Interviewer: The target is a solute-binding protein family 3/N-terminal domain-containing protein from Oleiphilus sp. HI0079.

Target sequence: MAKKATVDGLLTYPSKSRQEYLLFSERPTYVMDYSYVIYNKNNPRSAELARLPSFRALGDFIMATEGPDVADSWEEVNLPIDAFPRFYVNKAIQMFHLVLRRNSADYFIRNLEEAKYIARSLGYSEQLGYTKVTFKTQNVVPFHLGIQRSHPKSQYIIQQINAVQRSQEFEQEAMQIIKRYQ

Starting binder: MRREIRREIERLERRLEELRRRRREEGEEGGEEEEIPAEFKILFLAAFIIIVFFGSDSVSISLEGNEVIF

Designer: All structures and binding effects here are computed, not measured, and may be mistaken.

Interviewer: The first round is F40->Y + F53->H, in the binder's second helix. What do these phenylalanines touch?

Designer: That is unknown, since the starting binder has no reliable pose. Predicted binding is reduced, and the variant can't be placed confidently either.

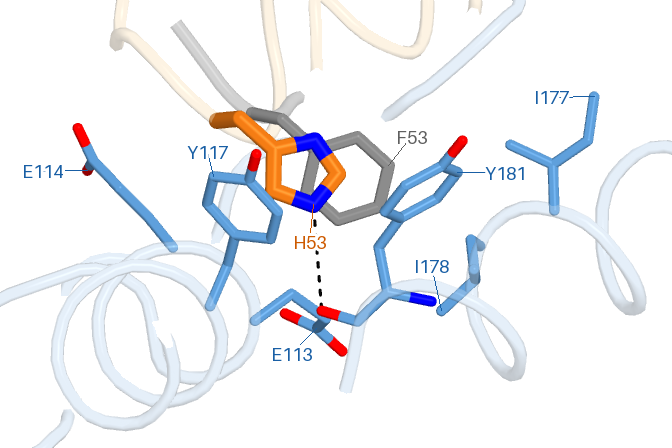
F53->H near target Y117, I178 and Y181, with the old side chain gray, the new one orange and target residues blue. Throughout, dashed lines are the polar contacts of just the one model drawn; the discussion ignores those that don't recur across predictions.

Interviewer: What about K41->F + F44->Q + F48->Y, in the same helix?

Designer: Their original contacts are also unknown. The set ranks worse, with no dependable pose to explain why.

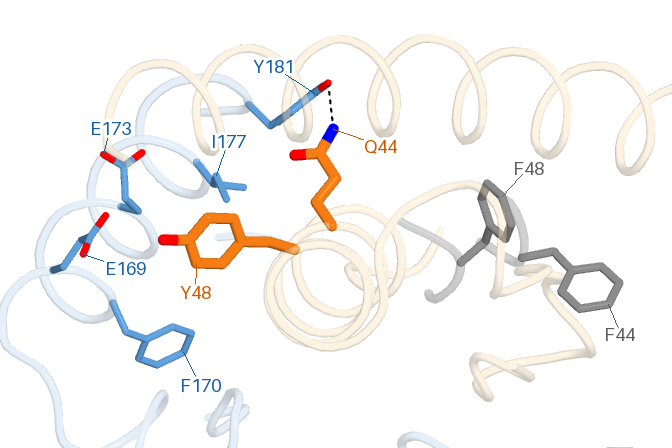
F44->Q and F48->Y near target F170, E173 and I177, with the old binder overlaid on the new pose.

Interviewer: And E8->G + R15->Y + F44->Y, spanning both helices?

Designer: Predicted affinity is lower, and the placement stays uncertain. Glycine tends to destabilize helices, which might contribute.

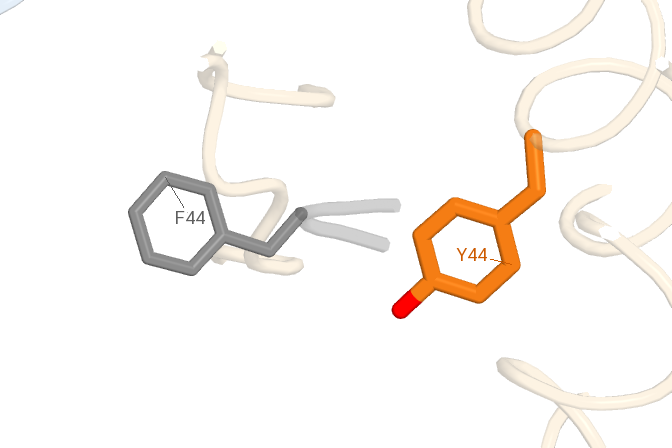
F44->Y, with the old binder overlaid on the new pose and no target residue close enough to draw.

Interviewer: Next is E4->T + F53->M + E67->N, in both helices and the second strand.

Designer: This is predicted to impair binding, again without trustworthy contacts before or after.

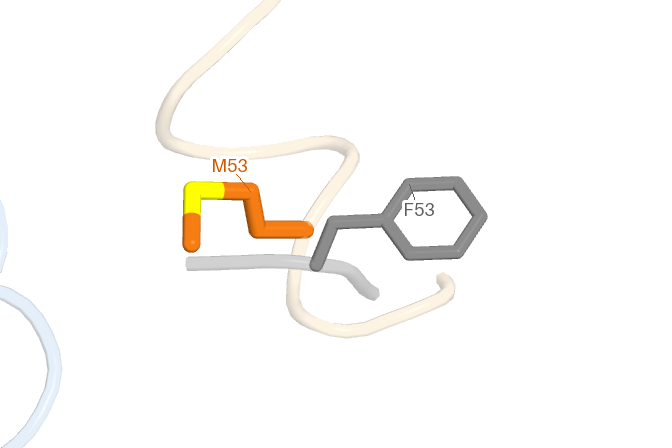
F53->M, with the old binder superimposed on the new pose and no target residue near enough to show.

Interviewer: How about F53->D with the loop mutations E64->Y + G65->A?

Designer: It ranks worse. Aspartate would be costly to bury, but the pose is too doubtful to say whether that happens.

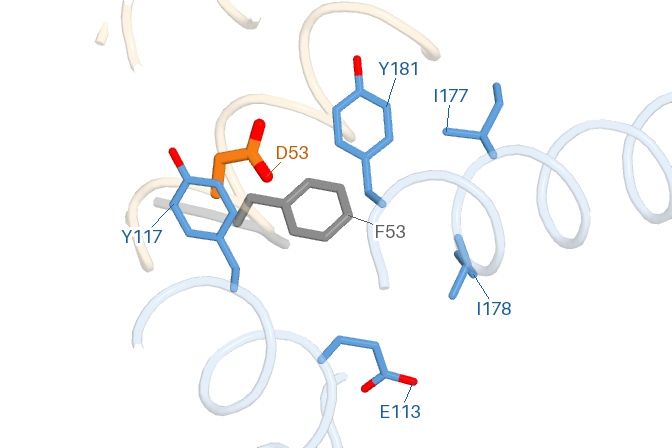
F53->D near target Y117, I178 and Y181.

Interviewer: L45->F + D57->L adds hydrophobic bulk to the second helix and a loop.

Designer: Predicted binding is reduced, and no clear binding mode emerges.

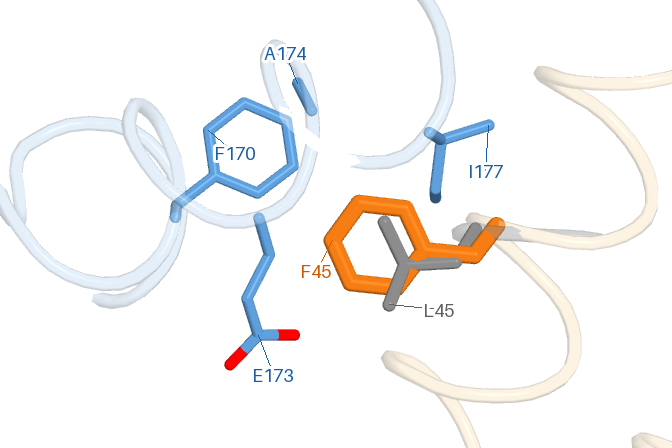
L45->F near target F170, A174 and I177.

Interviewer: What if two negative charges go, with E8->N + E64->I?

Designer: Predicted affinity falls. Neither version has contacts firm enough to suggest a cause.

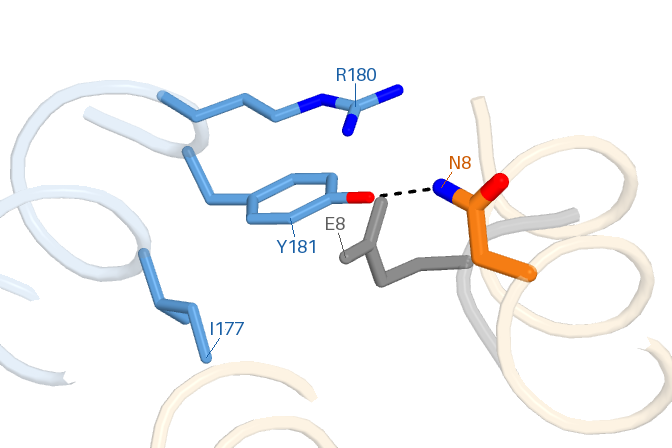
E8->N near target I177, R180 and Y181.

Interviewer: And M1->V + E8->Q, toward the binder's N-terminus?

Designer: That ranks worse, with the pose unresolved. The starting sequence remains the working design.

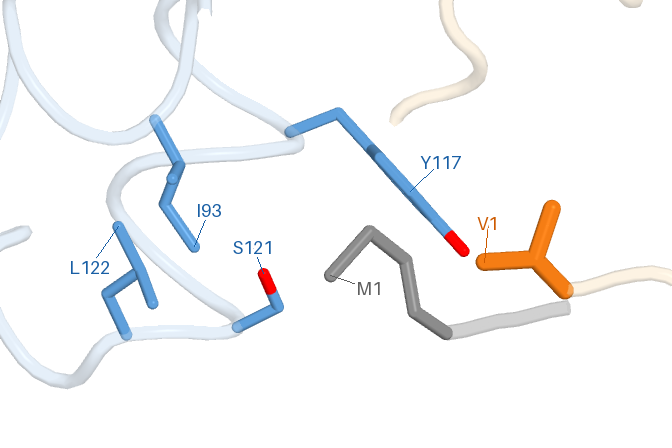
M1->V near target I93, Y117 and S121.

Interviewer: Now F44->L + F48->L + I51->L, along the second helix.

Designer: None of the three has known partners beforehand. Predicted binding is greatly improved, and this becomes the working design, with a confident pose. Binder L44 rests against target L145, I161, V164, Q165 and F170. L48 meets target Y30 and A174, while L51 nestles among target L11, Y30, M32 and F143. Spaced about a turn apart, the leucines form one nonpolar stripe that probably fits this hydrophobic surface better, though no single mutation can take the credit.

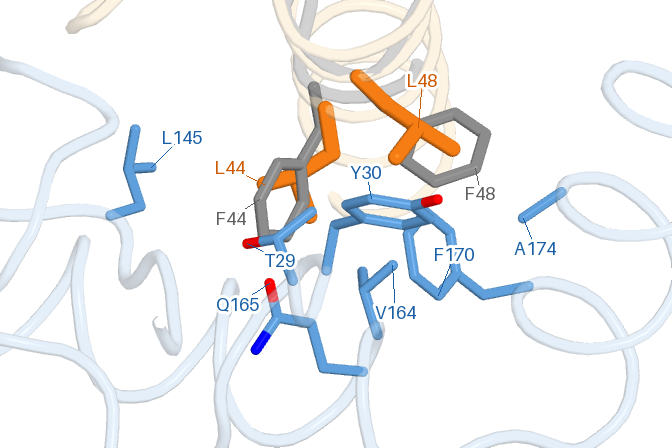
F44->L and F48->L among target Y30, L145, V164, F170 and A174.

Interviewer: Then comes L48->F + L51->E + F53->N. What does F53 touch now?

Designer: Target Y117, I178 and Y181, with the two leucines placed as I described. Predicted affinity is far lower, and the confident pose is lost. Putting a charge at 51 and a polar amide at 53, both in greasy surroundings, is the likely cost.

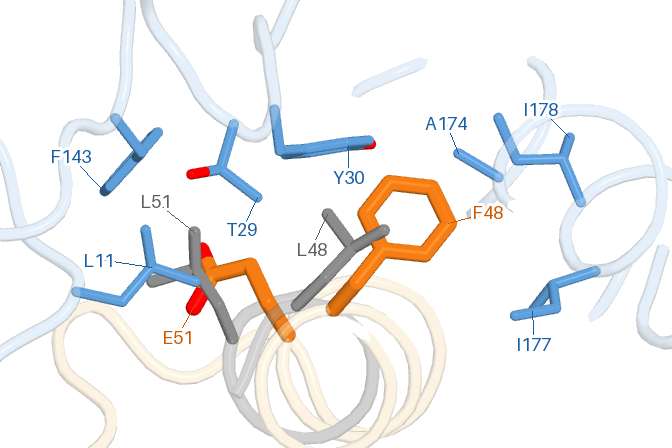
L48->F and L51->E near target L11, Y30, F143 and I178.

Interviewer: What about R2->S + L51->F?

Designer: Binder R2 only grazes target Y117, and L51 occupies its hydrophobic pocket. The pair ranks worse. S2 still grazes Y117, and F51 has the same four neighbors as leucine. The ring may fit less comfortably, but the contacts don't settle it.

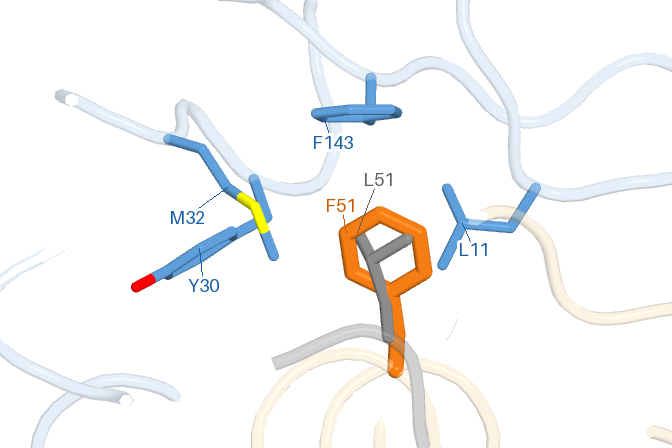
L51->F among target L11, Y30, M32 and F143.

Interviewer: Next, G55->K + V59->S + L63->K, in and around the first strand.

Designer: G55 brushes target E114, and V59 pairs its backbone with target L11. L63 lies against target D8 and I157, with a backbone hydrogen bond to D8. The mutations are predicted to impair binding severely, and the pose shifts. K55 forms a salt bridge with E114 but sits near the like-charged target R110. S59 loses the pairing, and K63 moves to target V141. A new salt bridge apparently cannot replace the strand's anchoring.

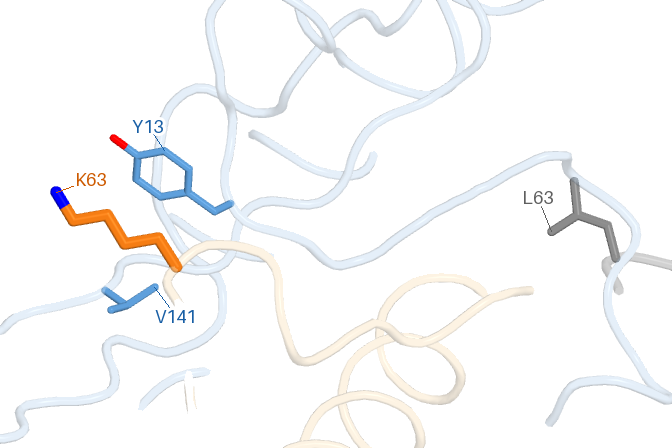
L63->K near target Y13 and V141, with the old binder overlaid on the new pose.

Interviewer: And K41->R + I49->V?

Designer: K41 touches target V164 and forms a salt bridge with target E173, while I49 leans on target I177. Predicted binding is improved, so both mutations carry forward. R41 keeps those partners and also reaches target E169 and F170. V49 hardly meets I177, and binder L48 trades target A174 for T29. Arginine's longer reach plausibly helps, although the valine may matter too.

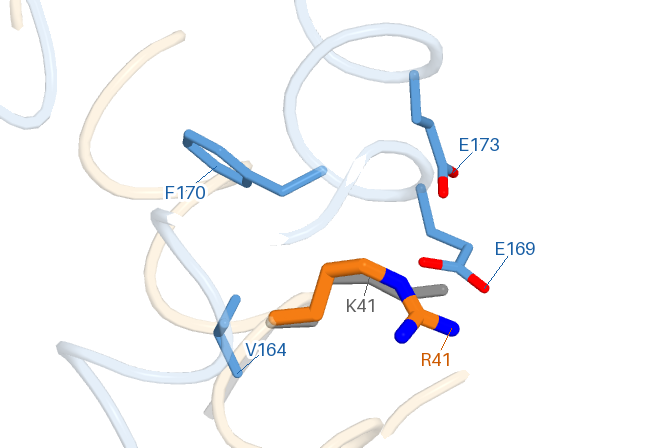
K41->R beside target V164, E169, F170 and E173.

Interviewer: What happens with L63->I + N66->G?

Designer: L63 sits by target D8 and I157, and N66, in the second strand, has no lasting target contact. The pair ranks better and joins the working design. I63 keeps leucine's contacts and adds target I147, while binder E64 gains a backbone hydrogen bond to D8. Isoleucine may seat this segment more snugly. G66 still has no steady partner, so any contribution is probably through the binder's own shape.

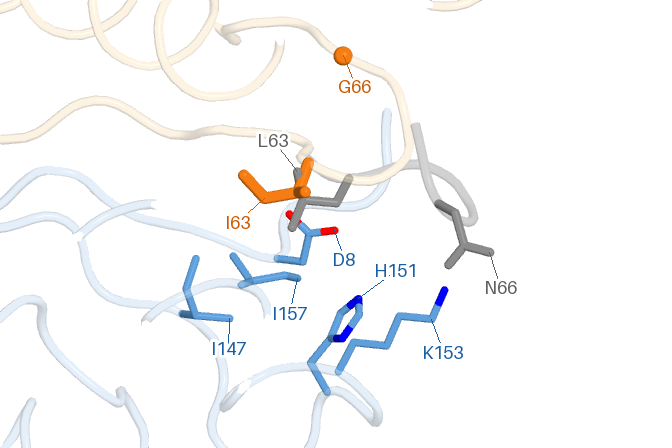
L63->I and N66->G, with target D8, I147, H151 and I157.

Interviewer: How about E8->R + L48->Y + L51->V?

Designer: Binder E8 lies against target I177, forms a salt bridge with R180 and hydrogen-bonds to Y181. L48 contacts target T29, Y30 and I178, and L51 is in its usual pocket. Predicted binding is sharply reduced, and no reliable pose remains. A reversed charge, a buried hydroxyl and an underfilled pocket could each contribute.

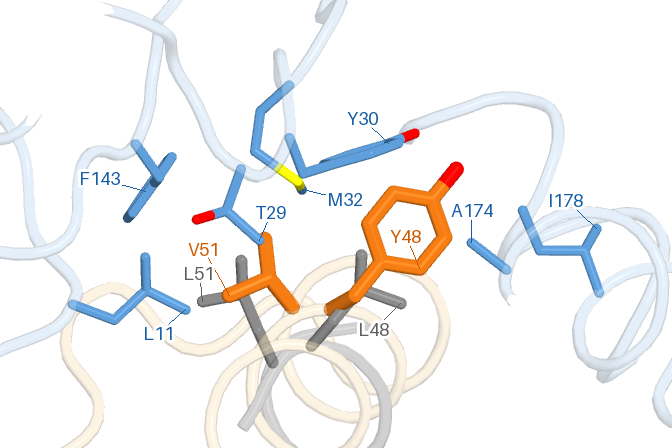
L48->Y and L51->V near target L11, Y30, M32, F143 and I178.

Interviewer: And E8->K + R11->L, both in the first helix?

Designer: E8 holds that salt bridge and hydrogen bond, while R11 only skims target Y181. This ranks far worse. K8 still touches target I177 and Y181, but loses both polar interactions and puts a positive charge by R180. L11 in the binder finds no steady partner, and binder R15 loses its salt bridge to target E173. The charge reversal seems the likeliest cause.

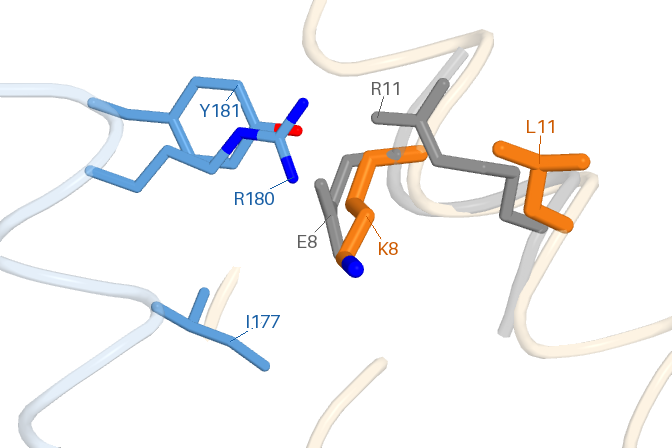
E8->K and R11->L near target I177, R180 and Y181.

Interviewer: What about E8->K + E64->W?

Designer: E8 has the same partners, and binder E64 makes its backbone bond to target D8 despite their like charges. Predicted affinity is much lower. W64 gives up that bond to lie against target H151 and hydrogen-bond with it. K8 again lacks glutamate's polar interactions, and binder E4 loses its salt bridge to target R120. All three variants with a positive residue at 8 fare very poorly, which points to that position without isolating it.

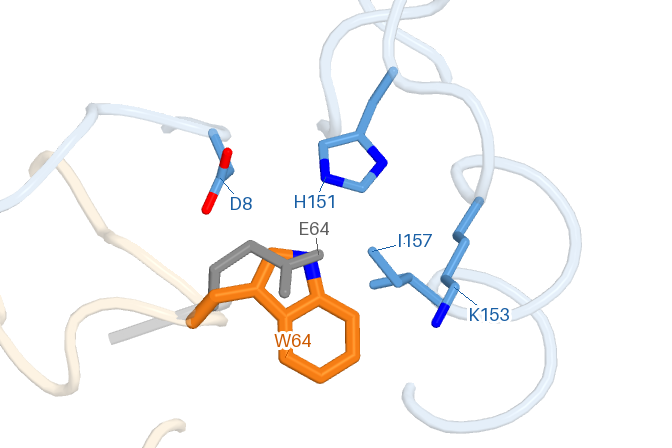
E64->W near target D8, H151, K153 and I157.

Interviewer: Now L48->F + F53->Y + I61->L.

Designer: L48 touches target T29, Y30 and I178, and F53 touches target Y117, I178 and Y181. I61 pairs its backbone with target D8 and G9 and contacts L145. Predicted binding is essentially unchanged, so the working design stays. F48 exchanges T29 for A174 and I177, Y53 loses I178, and L61 keeps the pairing while adding target L10. Gains and losses may cancel. Phenylalanine seems tolerable at 48, which suggests the earlier collapse with L48->F owed more to L51->E or F53->N.

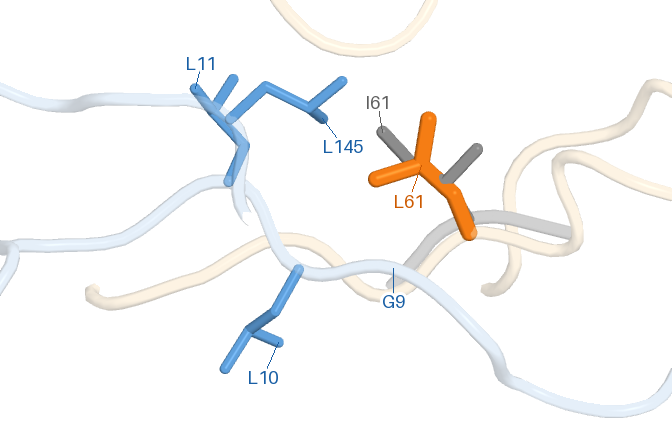
I61->L beside target G9, L10, L11 and L145.

Interviewer: Which design is best overall?

Designer: The one carrying K41->R + F44->L + F48->L + I49->V + I51->L + L63->I + N66->G. It ranks far better than the start and has a confident predicted interface.

Final binder: MRREIRREIERLERRLEELRRRRREEGEEGGEEEEIPAEFRILLLAALVILVFFGSDSVSISIEGGEVIF

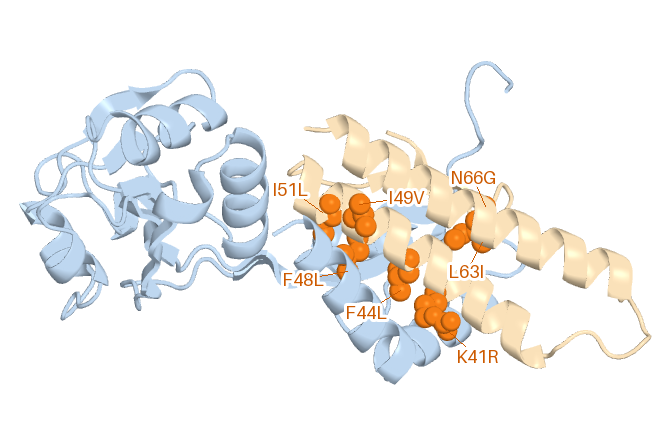
The final complex, with the target pale blue, the binder pale orange and side chains that differ from the start as orange spheres.

Interviewer: So what does this target want from a binder?

Designer: The predictions favor a hydrophobic helix face, with leucines at binder positions 44, 48 and 51, supported by F40, L45 and an aromatic ring at 53. Position 48 appears to allow some latitude, whereas every replacement of L51 comes in a variant that ranks worse.

They also favor a binder strand, around 59 to 63, pairing its backbone with target D8 to L11, with isoleucine at 63 against target I147 and I157. Around that core, charges should complement the target: binder E8 for R180, E4 for R120, and R41 and R15 for E173.

The things to avoid appear to be a positive charge at 8, charged or small polar side chains at 51 and 53, and mutations that pull the strand from its partner. Since the mutations always come in groups, these single-position preferences remain inferences.